# Nanobody design against a Streptomyces ricin B lectin domain

A binder at this site had to satisfy several kinds of chemistry at once. Aliphatic side chains that suit burial lay among amides and charges that need polar partners, while glycine-containing loops offered mostly backbone. The target was a ricin B lectin domain-containing protein from an unclassified Streptomyces, and the binder was a nanobody. No assay lies behind anything described here, since both the structures and the outcomes were computed.

Target sequence: MTAAGPASASDVDWQILTSDSGRPGGIAQWSGPDTFRVCDNQADGLRAWGRATWGSGSSTTLQDANGAGTCTTGHTNSLKAGVPLTMEICLRDGPTGPLRYCVTKTGKA

Starting nanobody: QVQLQESGGGLVQAGGSLRLSCTVSGRILKSSSMGWFRQAAGKGREFVAAMYWNVDRTYHTDSVKGRFTISKDSAKNTMYLQMNSLKPEDTAVYYCAHQRNFLQIDLPDNYDNWGQGTQVTVSS

Predicted structure:
């Protein structure tokens, strides 16, 4: 049972930040059982790009290009707490530019 | 809702050190950020340093880099500001602050909860 918390809960299970210096330009967040979020945290012309990977090759990719201080929310399959989940967060110039400042972490859903 | 209380301020000579503490009562969300701001007489609140609560990542304003270090002790629900090599221009009331949001952590308008402040006075 995973969704029993109050509707006002805004916490996340874990998050990762891009490796750029100073204020991180990108943030990826996981909130079980299925919520993956990518946020753009700088007005530097780069967008946030993130990927969640689970199971034996399932993945979802998000980009947030809506300006500094915004997030894009996506979803995975519903995952039981404790199963492995890998997130990656990077910055990118334009929708298809090279990925920069990437950070990858395997945590638990 | 969190409540914040600063301590550790005082009078110190230029070149000296102080450590400020910010004790937090209430639940700190993993996505939250905490910050230190300061206000000199007749001026607005200015950003000093901030940290994300559940990630080992900090950010300091340029004028304090290398001299001030933000840190935390999660078991005590306490954030610290170690201030070394203090200068008279560091004289201000120092505030700790908390926001449930994690974005743009150097903007005071984004912070929801503030302590009452602690005076730091640096004499030459």
């Amino acid at each position: 049972m995973t969704a029993a918390g109050p509707a006002s809960a805004s916490d996340v299970d874990w998050q990762i930040l891009t490796s750029d210096s100073g204020r991180p330009g990108g943030i990826a967040q996981w909130s079980g059982p299925d919520t993956f979020r990518v946020c753009d945290n700088q007005a530097d012309g780069l967008r946030a790009w993130g990927r969640a990977t689970w199971g034996s090759g399932s993945s979802t990719t998000l980009q947030d290009a809506n300006g500094a201080g915004t997030c894009t929310t996506g979803h995975t399959n519903s995952l039981k707490a404790g199963v492995p989940l890998t997130m990656e967060i990077c910055l990118r110039d334009g929708p298809t530019g090279p990925l920069r400042y990437c950070v990858t972490k395997t945590g638990k859903a | 809702q969190v409540q914040l209380q600063e301590s550790g301020g005082g009078l110190v000579q230029a070149g000296g050190s102080l450590r400020l503490s910010c004790t937090v009562s209430g639940r700190i969300l993993k996505s939250s950020s905490m910050g230190w701001f300061r206000q000199a007489a007749g001026k607005g609140r200015e950003f000093v340093a901030a940290m994300y609560w559940n990630v080992d990542r900090t950010y300091h304003t340029d004028s304090v880099k290398g001299r001030f270090t933000i840190s935390k002790d999660s078991a005590k629900n306490t954030m610290y500001l170690q201030m070394n090599s203090l200068k008279p221009e560091d004289t201000a009331v120092y505030y700790c602050a908390h926001q449930r949001n994690f974005l743009q952590i150097d903007l005071p308008d984004n912070y929801d909860n503030w302590g009452q402040g602690t005076q730091v006075t640096v004499s030459s």

Numbering is sequential along each chain and does not follow an antibody scheme. In the starting model, CDR1 lay against target D11 and V12, and CDR2 covered the stretch from target Q15 to P24. CDR3 placed F102 against target I27, Q29, C39 and C71, with D106 paired to target R23. Each candidate was built from the template, meaning the best design up to that point, and compared with it.

## The CDR2 tip

N54F, in CDR2, was predicted to be advantageous. The asparagine had hydrogen-bonded to target Q15, whereas the phenylalanine made no persistent contact with the target. That hydrogen bond was evidently dispensable, but the contacts did not explain the gain. F54 entered the template.

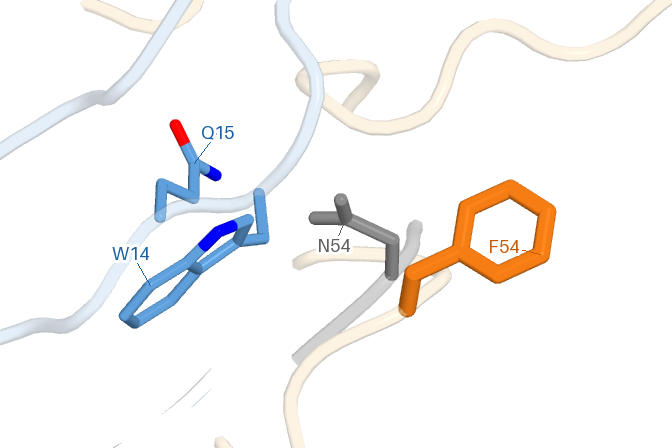
N54F beside target W14 and Q15, with the old side chain in gray, the new one in orange and target residues in blue. Each close-up shows one of several predicted models, with close polar atoms joined by dashes; some don't hold up in repeat predictions, and the text doesn't count them.

## CDR3 and the target's N-terminus

With Q104L in CDR3, the candidate was expected to be a stronger binder. Q104 had rested on target G69 and hydrogen-bonded to target N41 through its own backbone. Leucine kept both interactions and added packing against target A68. A backbone bond can survive a change of side chain, and a nonpolar group probably suited this small alanine-glycine surface better than an amide did. L104 was carried forward.

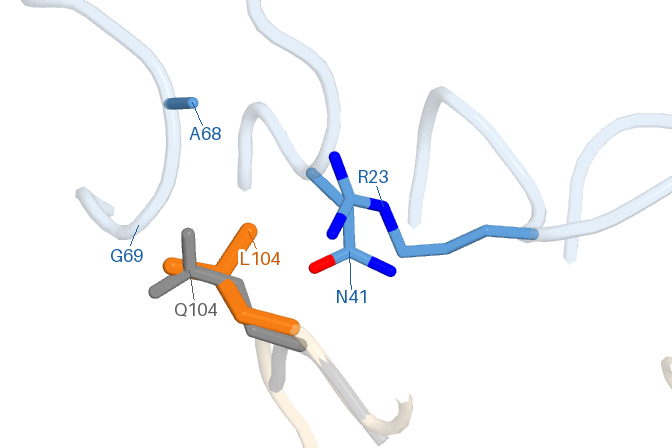
Q104L with target R23, N41, A68 and G69.

The paired CDR3 substitutions N101H and L107F were predicted to tighten binding. Neither original residue had held a steady target contact, but H101 now lay against target A3 and F107 against target M1. Binder L104 and N110 also reached M1, and binder L103 gained target T70, although F102 lost target I27. The flat rings may have given the target's N-terminal segment a surface to settle on. This candidate could not divide the credit between them, and both joined the template.

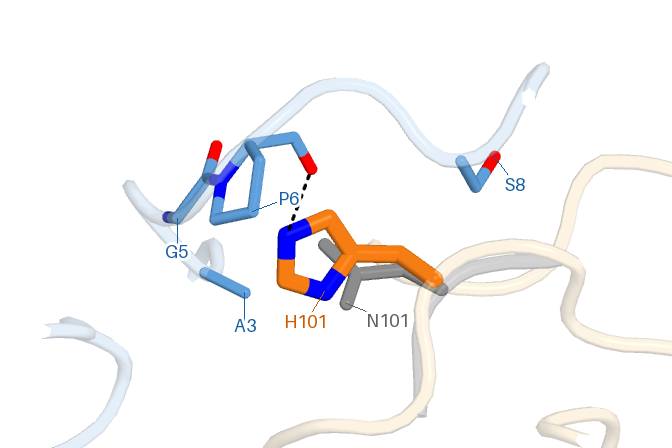
N101H with target A3, G5, P6 and S8.

F107L, which restored the leucine while leaving H101 in place, was predicted to be damaging. Position 107 lost target M1, and binder H101 came away from target A3. The phenylalanine therefore contributed in its own right, plausibly because an aromatic face packs well against methionine and reaches farther than leucine. The template kept F107.

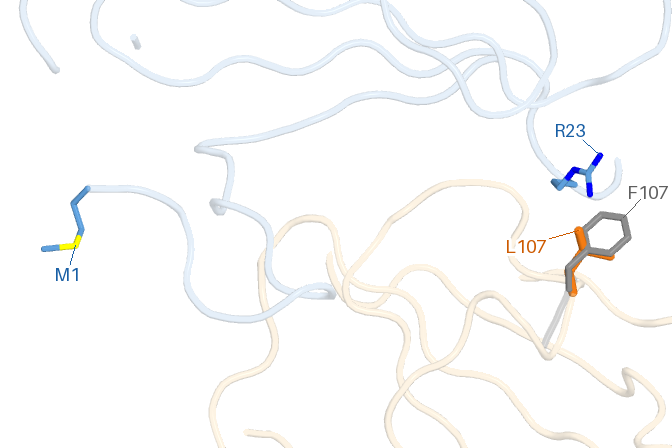
F107L with target M1 and R23.

## The CDR2 strand and the body of CDR3

Y52F in CDR2 was predicted to bind far more weakly. The tyrosine had packed against target L17, P24 and I27 while hydrogen-bonding to target N41. Phenylalanine retained L17 and P24 but lost I27 and the hydrogen bond. Since the two side chains differ only by a hydroxyl, that group likely anchored the ring and satisfied the neighboring amide. Y52 stayed.

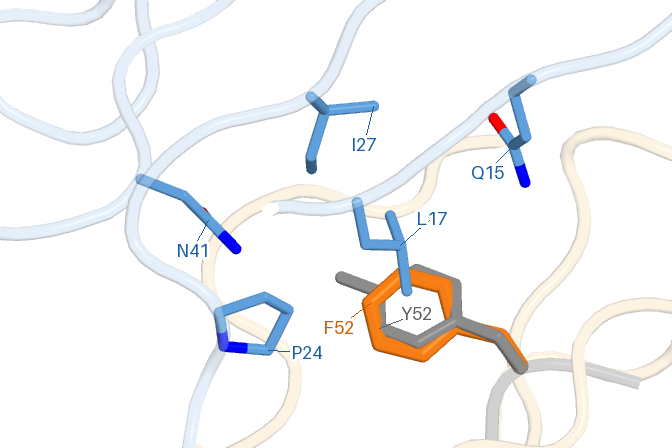
Y52F with target Q15, L17, P24, I27 and N41.

Q99R, near the start of CDR3, gave a candidate expected to be a weaker binder. Neither side chain engaged the target consistently, yet binder H101, L103 and L104 lost their packing on target A3, C39 and M1, respectively. The longer, charged side chain may have disturbed the shape of the loop, though no direct contact accounted for the result. It was not adopted.

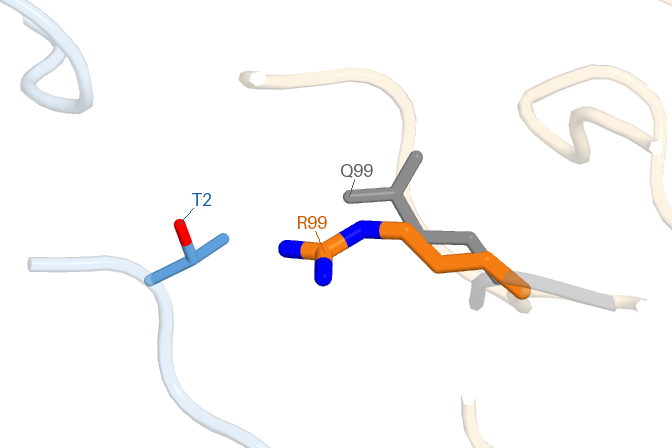
Q99R with target T2.

Combining I105V and F107L in CDR3 was predicted to weaken binding. Isoleucine and valine alike only grazed target R23, while position 107 again gave up target M1. Because F107L had been unfavorable alone, it could explain this outcome without any contribution from valine. The template was unchanged.

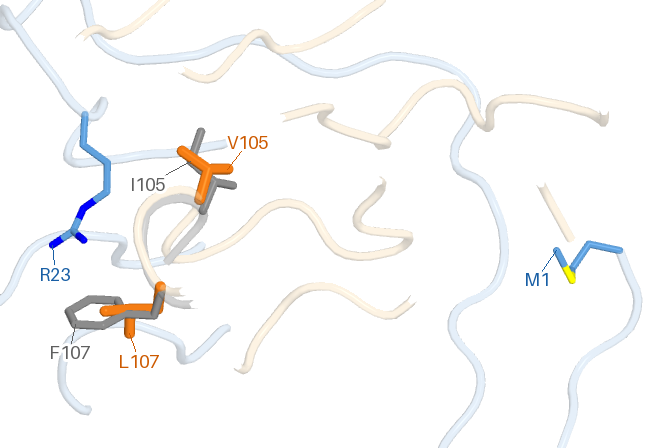
F107L and I105V with target M1 and R23.

At the CDR2 tip, F54E was predicted to be damaging. The phenylalanine had no lasting target contact, and the glutamate just brushed target D13. Bringing two carboxylates together may have been unfavorable, although so marginal a contact was thin evidence, and it did not explain why phenylalanine had outperformed asparagine. F54 remained.

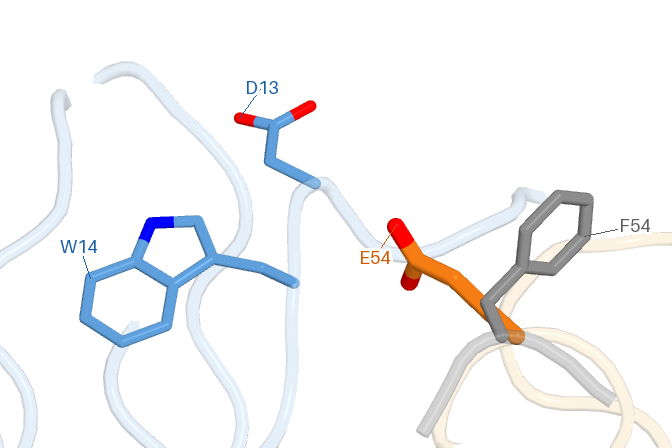
F54E with target D13 and W14.

Y52F in CDR2 together with N110K in CDR3 was expected to make a weaker binder. This time F52 kept the packing on target L17, P24 and I27, but the hydrogen bond to target N41 was again missing. N110 had bonded to the backbone of target M1 and A3 and rested on T2, and lysine preserved none of this. The recurring loss pointed to the tyrosine hydroxyl. The lysine's effect remained uncertain, especially as Y52F alone had fared worse than the pair. Neither was kept.

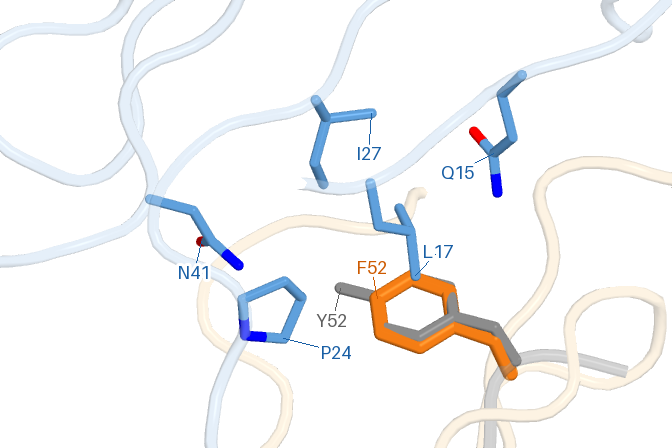
Y52F with target Q15, L17, P24, I27 and N41.

The CDR3 pair D106N and N110W was predicted to be severely damaging. The salt bridge from D106 to target R23 became a hydrogen bond from a neutral amide. W110 lay against target G5 and P6, in place of the asparagine's bonds to the target M1 and A3 backbone. Farther away, binder R57 lost its salt bridge to target D20. New packing apparently could not repay the lost polar interactions, but neither substitution could be singled out, and both were discarded.

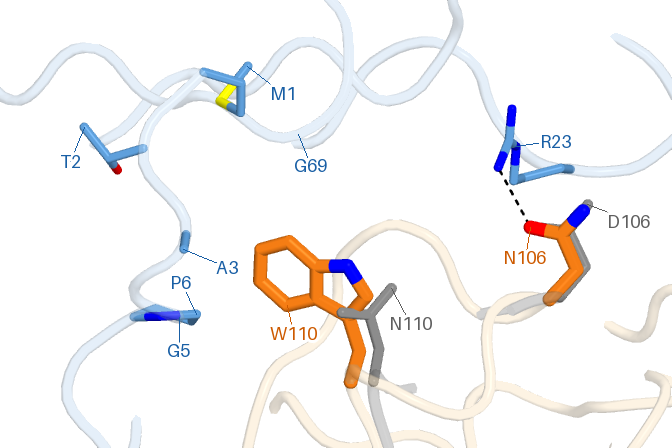
N110W and D106N with target M1, T2, A3, G5, P6, R23 and G69.

## CDR2 and CDR1 along the target's S10 to P24 segment

T58S in CDR2 was predicted to be tolerated, with essentially no change. Neither threonine nor serine made a stable target contact, so the missing methyl group presumably had little role in recognition. The template retained T58.

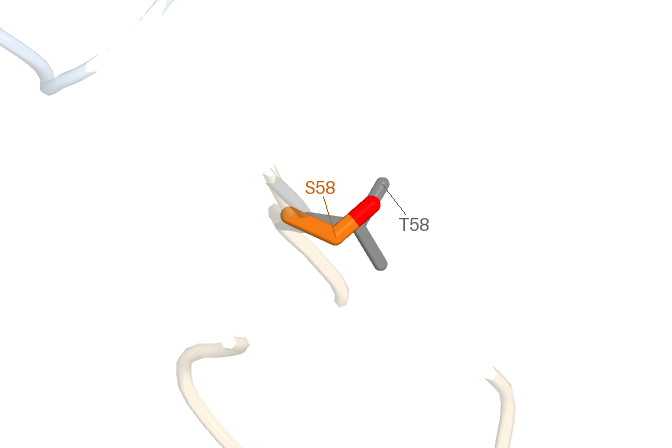
T58S, with no target residue close enough to be drawn.

Next door, R57N was predicted to bind more weakly. The arginine had packed on target L17 and P24, hydrogen-bonded to the backbone of target T18, D20 and G22, and formed a salt bridge with D20. Asparagine kept only the L17 contact. Arginine's long stem and positively charged, multi-donor tip seemed well matched to a loop presenting backbone carbonyls beside an acid, and a short neutral amide could not substitute. R57 was retained.

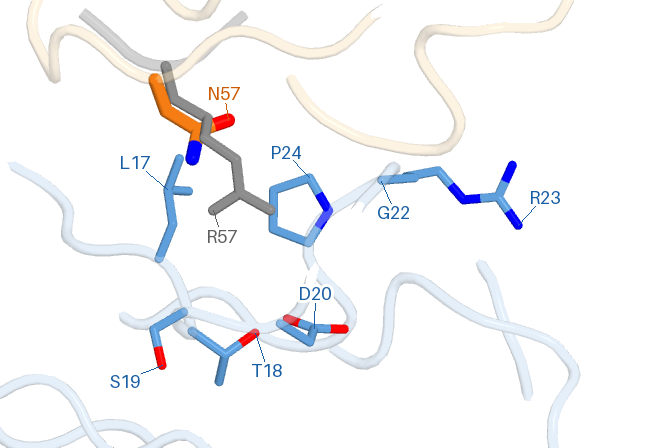
R57N with target L17, T18, S19, D20, G22, R23 and P24.

In CDR1, S31K left predicted binding about the same. The serine had only skimmed target D11, V12, Q15 and Q29. Lysine bonded to the backbone of target S10, used its own backbone to bond to D11 and Q15, and packed on V12. Meanwhile, binder K30 lost V12 and binder L103 lost target C39 and T70. Gains and losses may have canceled, a reminder that a better-connected residue need not improve the whole interface. S31 stayed in the template.

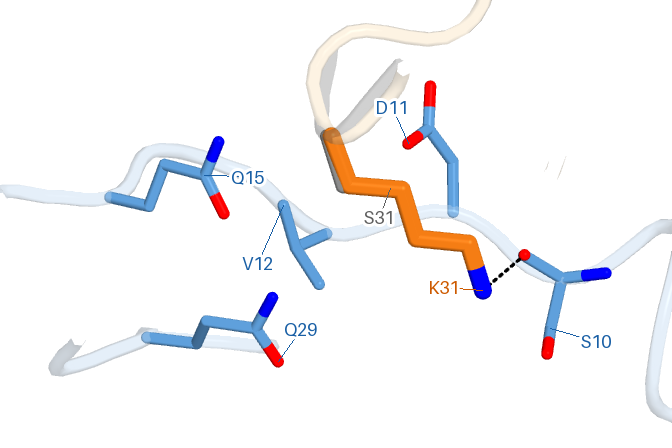
S31K with target S10, D11, V12, Q15 and Q29.

## The middle of CDR3 and the Q15 edge

L103V in CDR3 was expected to be a much weaker binder. Leucine had spanned target C39, N41, G69 and T70, whereas valine reached only N41 and G69. The binder's contacts from H101 to target A3 and L104 to target M1 also disappeared, as did the salt bridge from R57 to target D20. Valine is shorter and branches closer to the backbone, so it probably underfilled this spot. Hydrophobicity alone was not enough, and L103 remained.

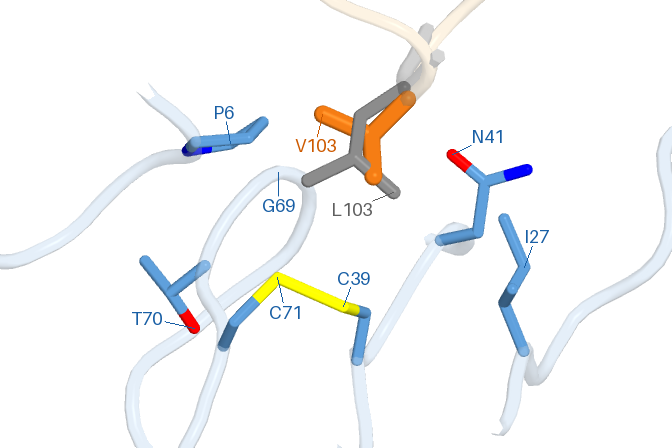
L103V with target P6, I27, C39, N41, G69, T70 and C71.

I105V with F107W, both in CDR3, was predicted to be damaging. Position 105 stayed at the fringe of target R23, and the tryptophan made only glancing contact with that arginine instead of packing on target M1. Binder Y52 also lost target I27 and its hydrogen bond to target N41. Together with the leucine results, this suggested that phenylalanine had the best-fitting size at 107, though the valine's share was never isolated. The pair was dropped.

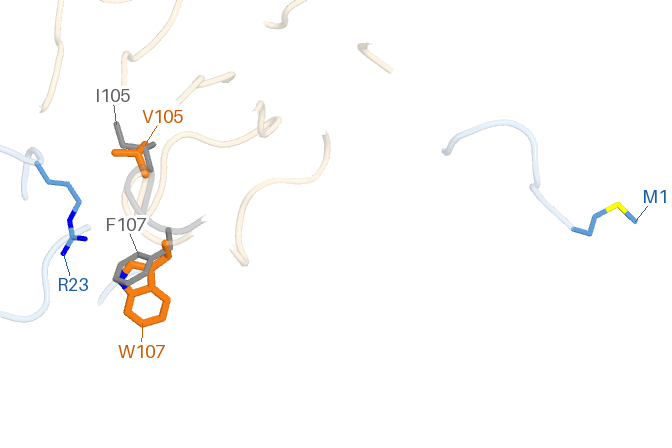
F107W and I105V with target M1 and R23.

V55Q in CDR2 was predicted to bind more tightly. In the template, valine had packed only against target L17. Glutamine kept that contact and both packed against and hydrogen-bonded to target Q15. Its methylene groups could cover the leucine while its amide met a polar partner, which likely suited this mixed surface. Q55 was carried forward.

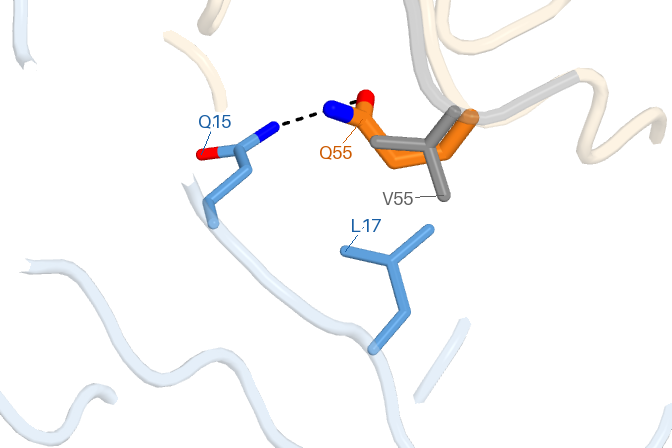
V55Q with target Q15 and L17.

## The assembled interface

The V55Q candidate was the best overall, carrying N54F, V55Q, N101H, Q104L and L107F relative to the start. It was predicted to bind far more tightly than the starting nanobody, and its interface was modelled with confidence. In this model, binder H101 lay against target P6, A7 and S8, L104 also reached target A3, and binder R27 formed a salt bridge with target D11.

Final nanobody: QVQLQESGGGLVQAGGSLRLSCTVSGRILKSSSMGWFRQAAGKGREFVAAMYWFQDRTYHTDSVKGRFTISKDSAKNTMYLQMNSLKPEDTAVYYCAHQRHFLLIDFPDNYDNWGQGTQVTVSS

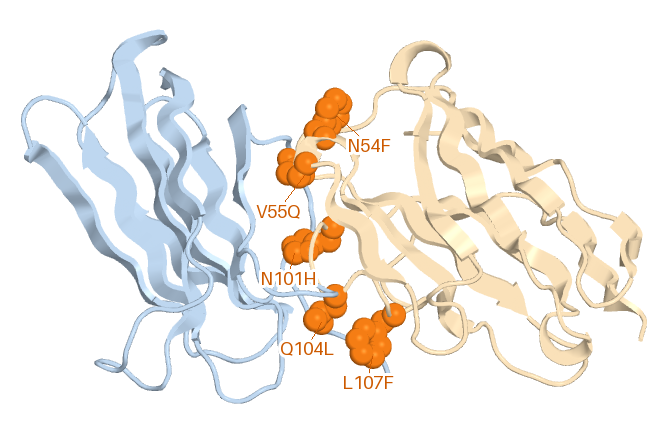
The final complex, with the target in pale blue, the binder in pale orange and side chains that differ from the start as orange spheres.

## What the target asked of a binder

The predictions favored a nonpolar middle to CDR3, with leucine at 103 long enough to reach target C39 and T70, leucine at 104 over target A68 and G69, and phenylalanine at 107 against target M1. Binder F102 and the CDR1 contacts with target D11 also carried the interface, but F102, L29 and K30 were never varied. H101 was favored only as part of a pair.

In CDR2, the predictions favored side chains that combined packing with a well-placed polar group: tyrosine at 52 for target N41, glutamine at 55 for target Q15, and arginine at 57 for the target loop around D20. Phenylalanine was preferred at 54 for reasons the contacts left unclear. Keeping D106 opposite target R23 and N110 in CDR3 looked prudent, although neither was tested alone.

The changes to avoid, by these predictions, were above all removing the hydroxyl at 52 or shortening the leucine at 103. Asparagine at 57, glutamate at 54, arginine at 99 and leucine at 107 were also disfavored, as was tryptophan at 107 alongside V105. Positions 31 and 58 accepted the substitutions tried without a predicted benefit.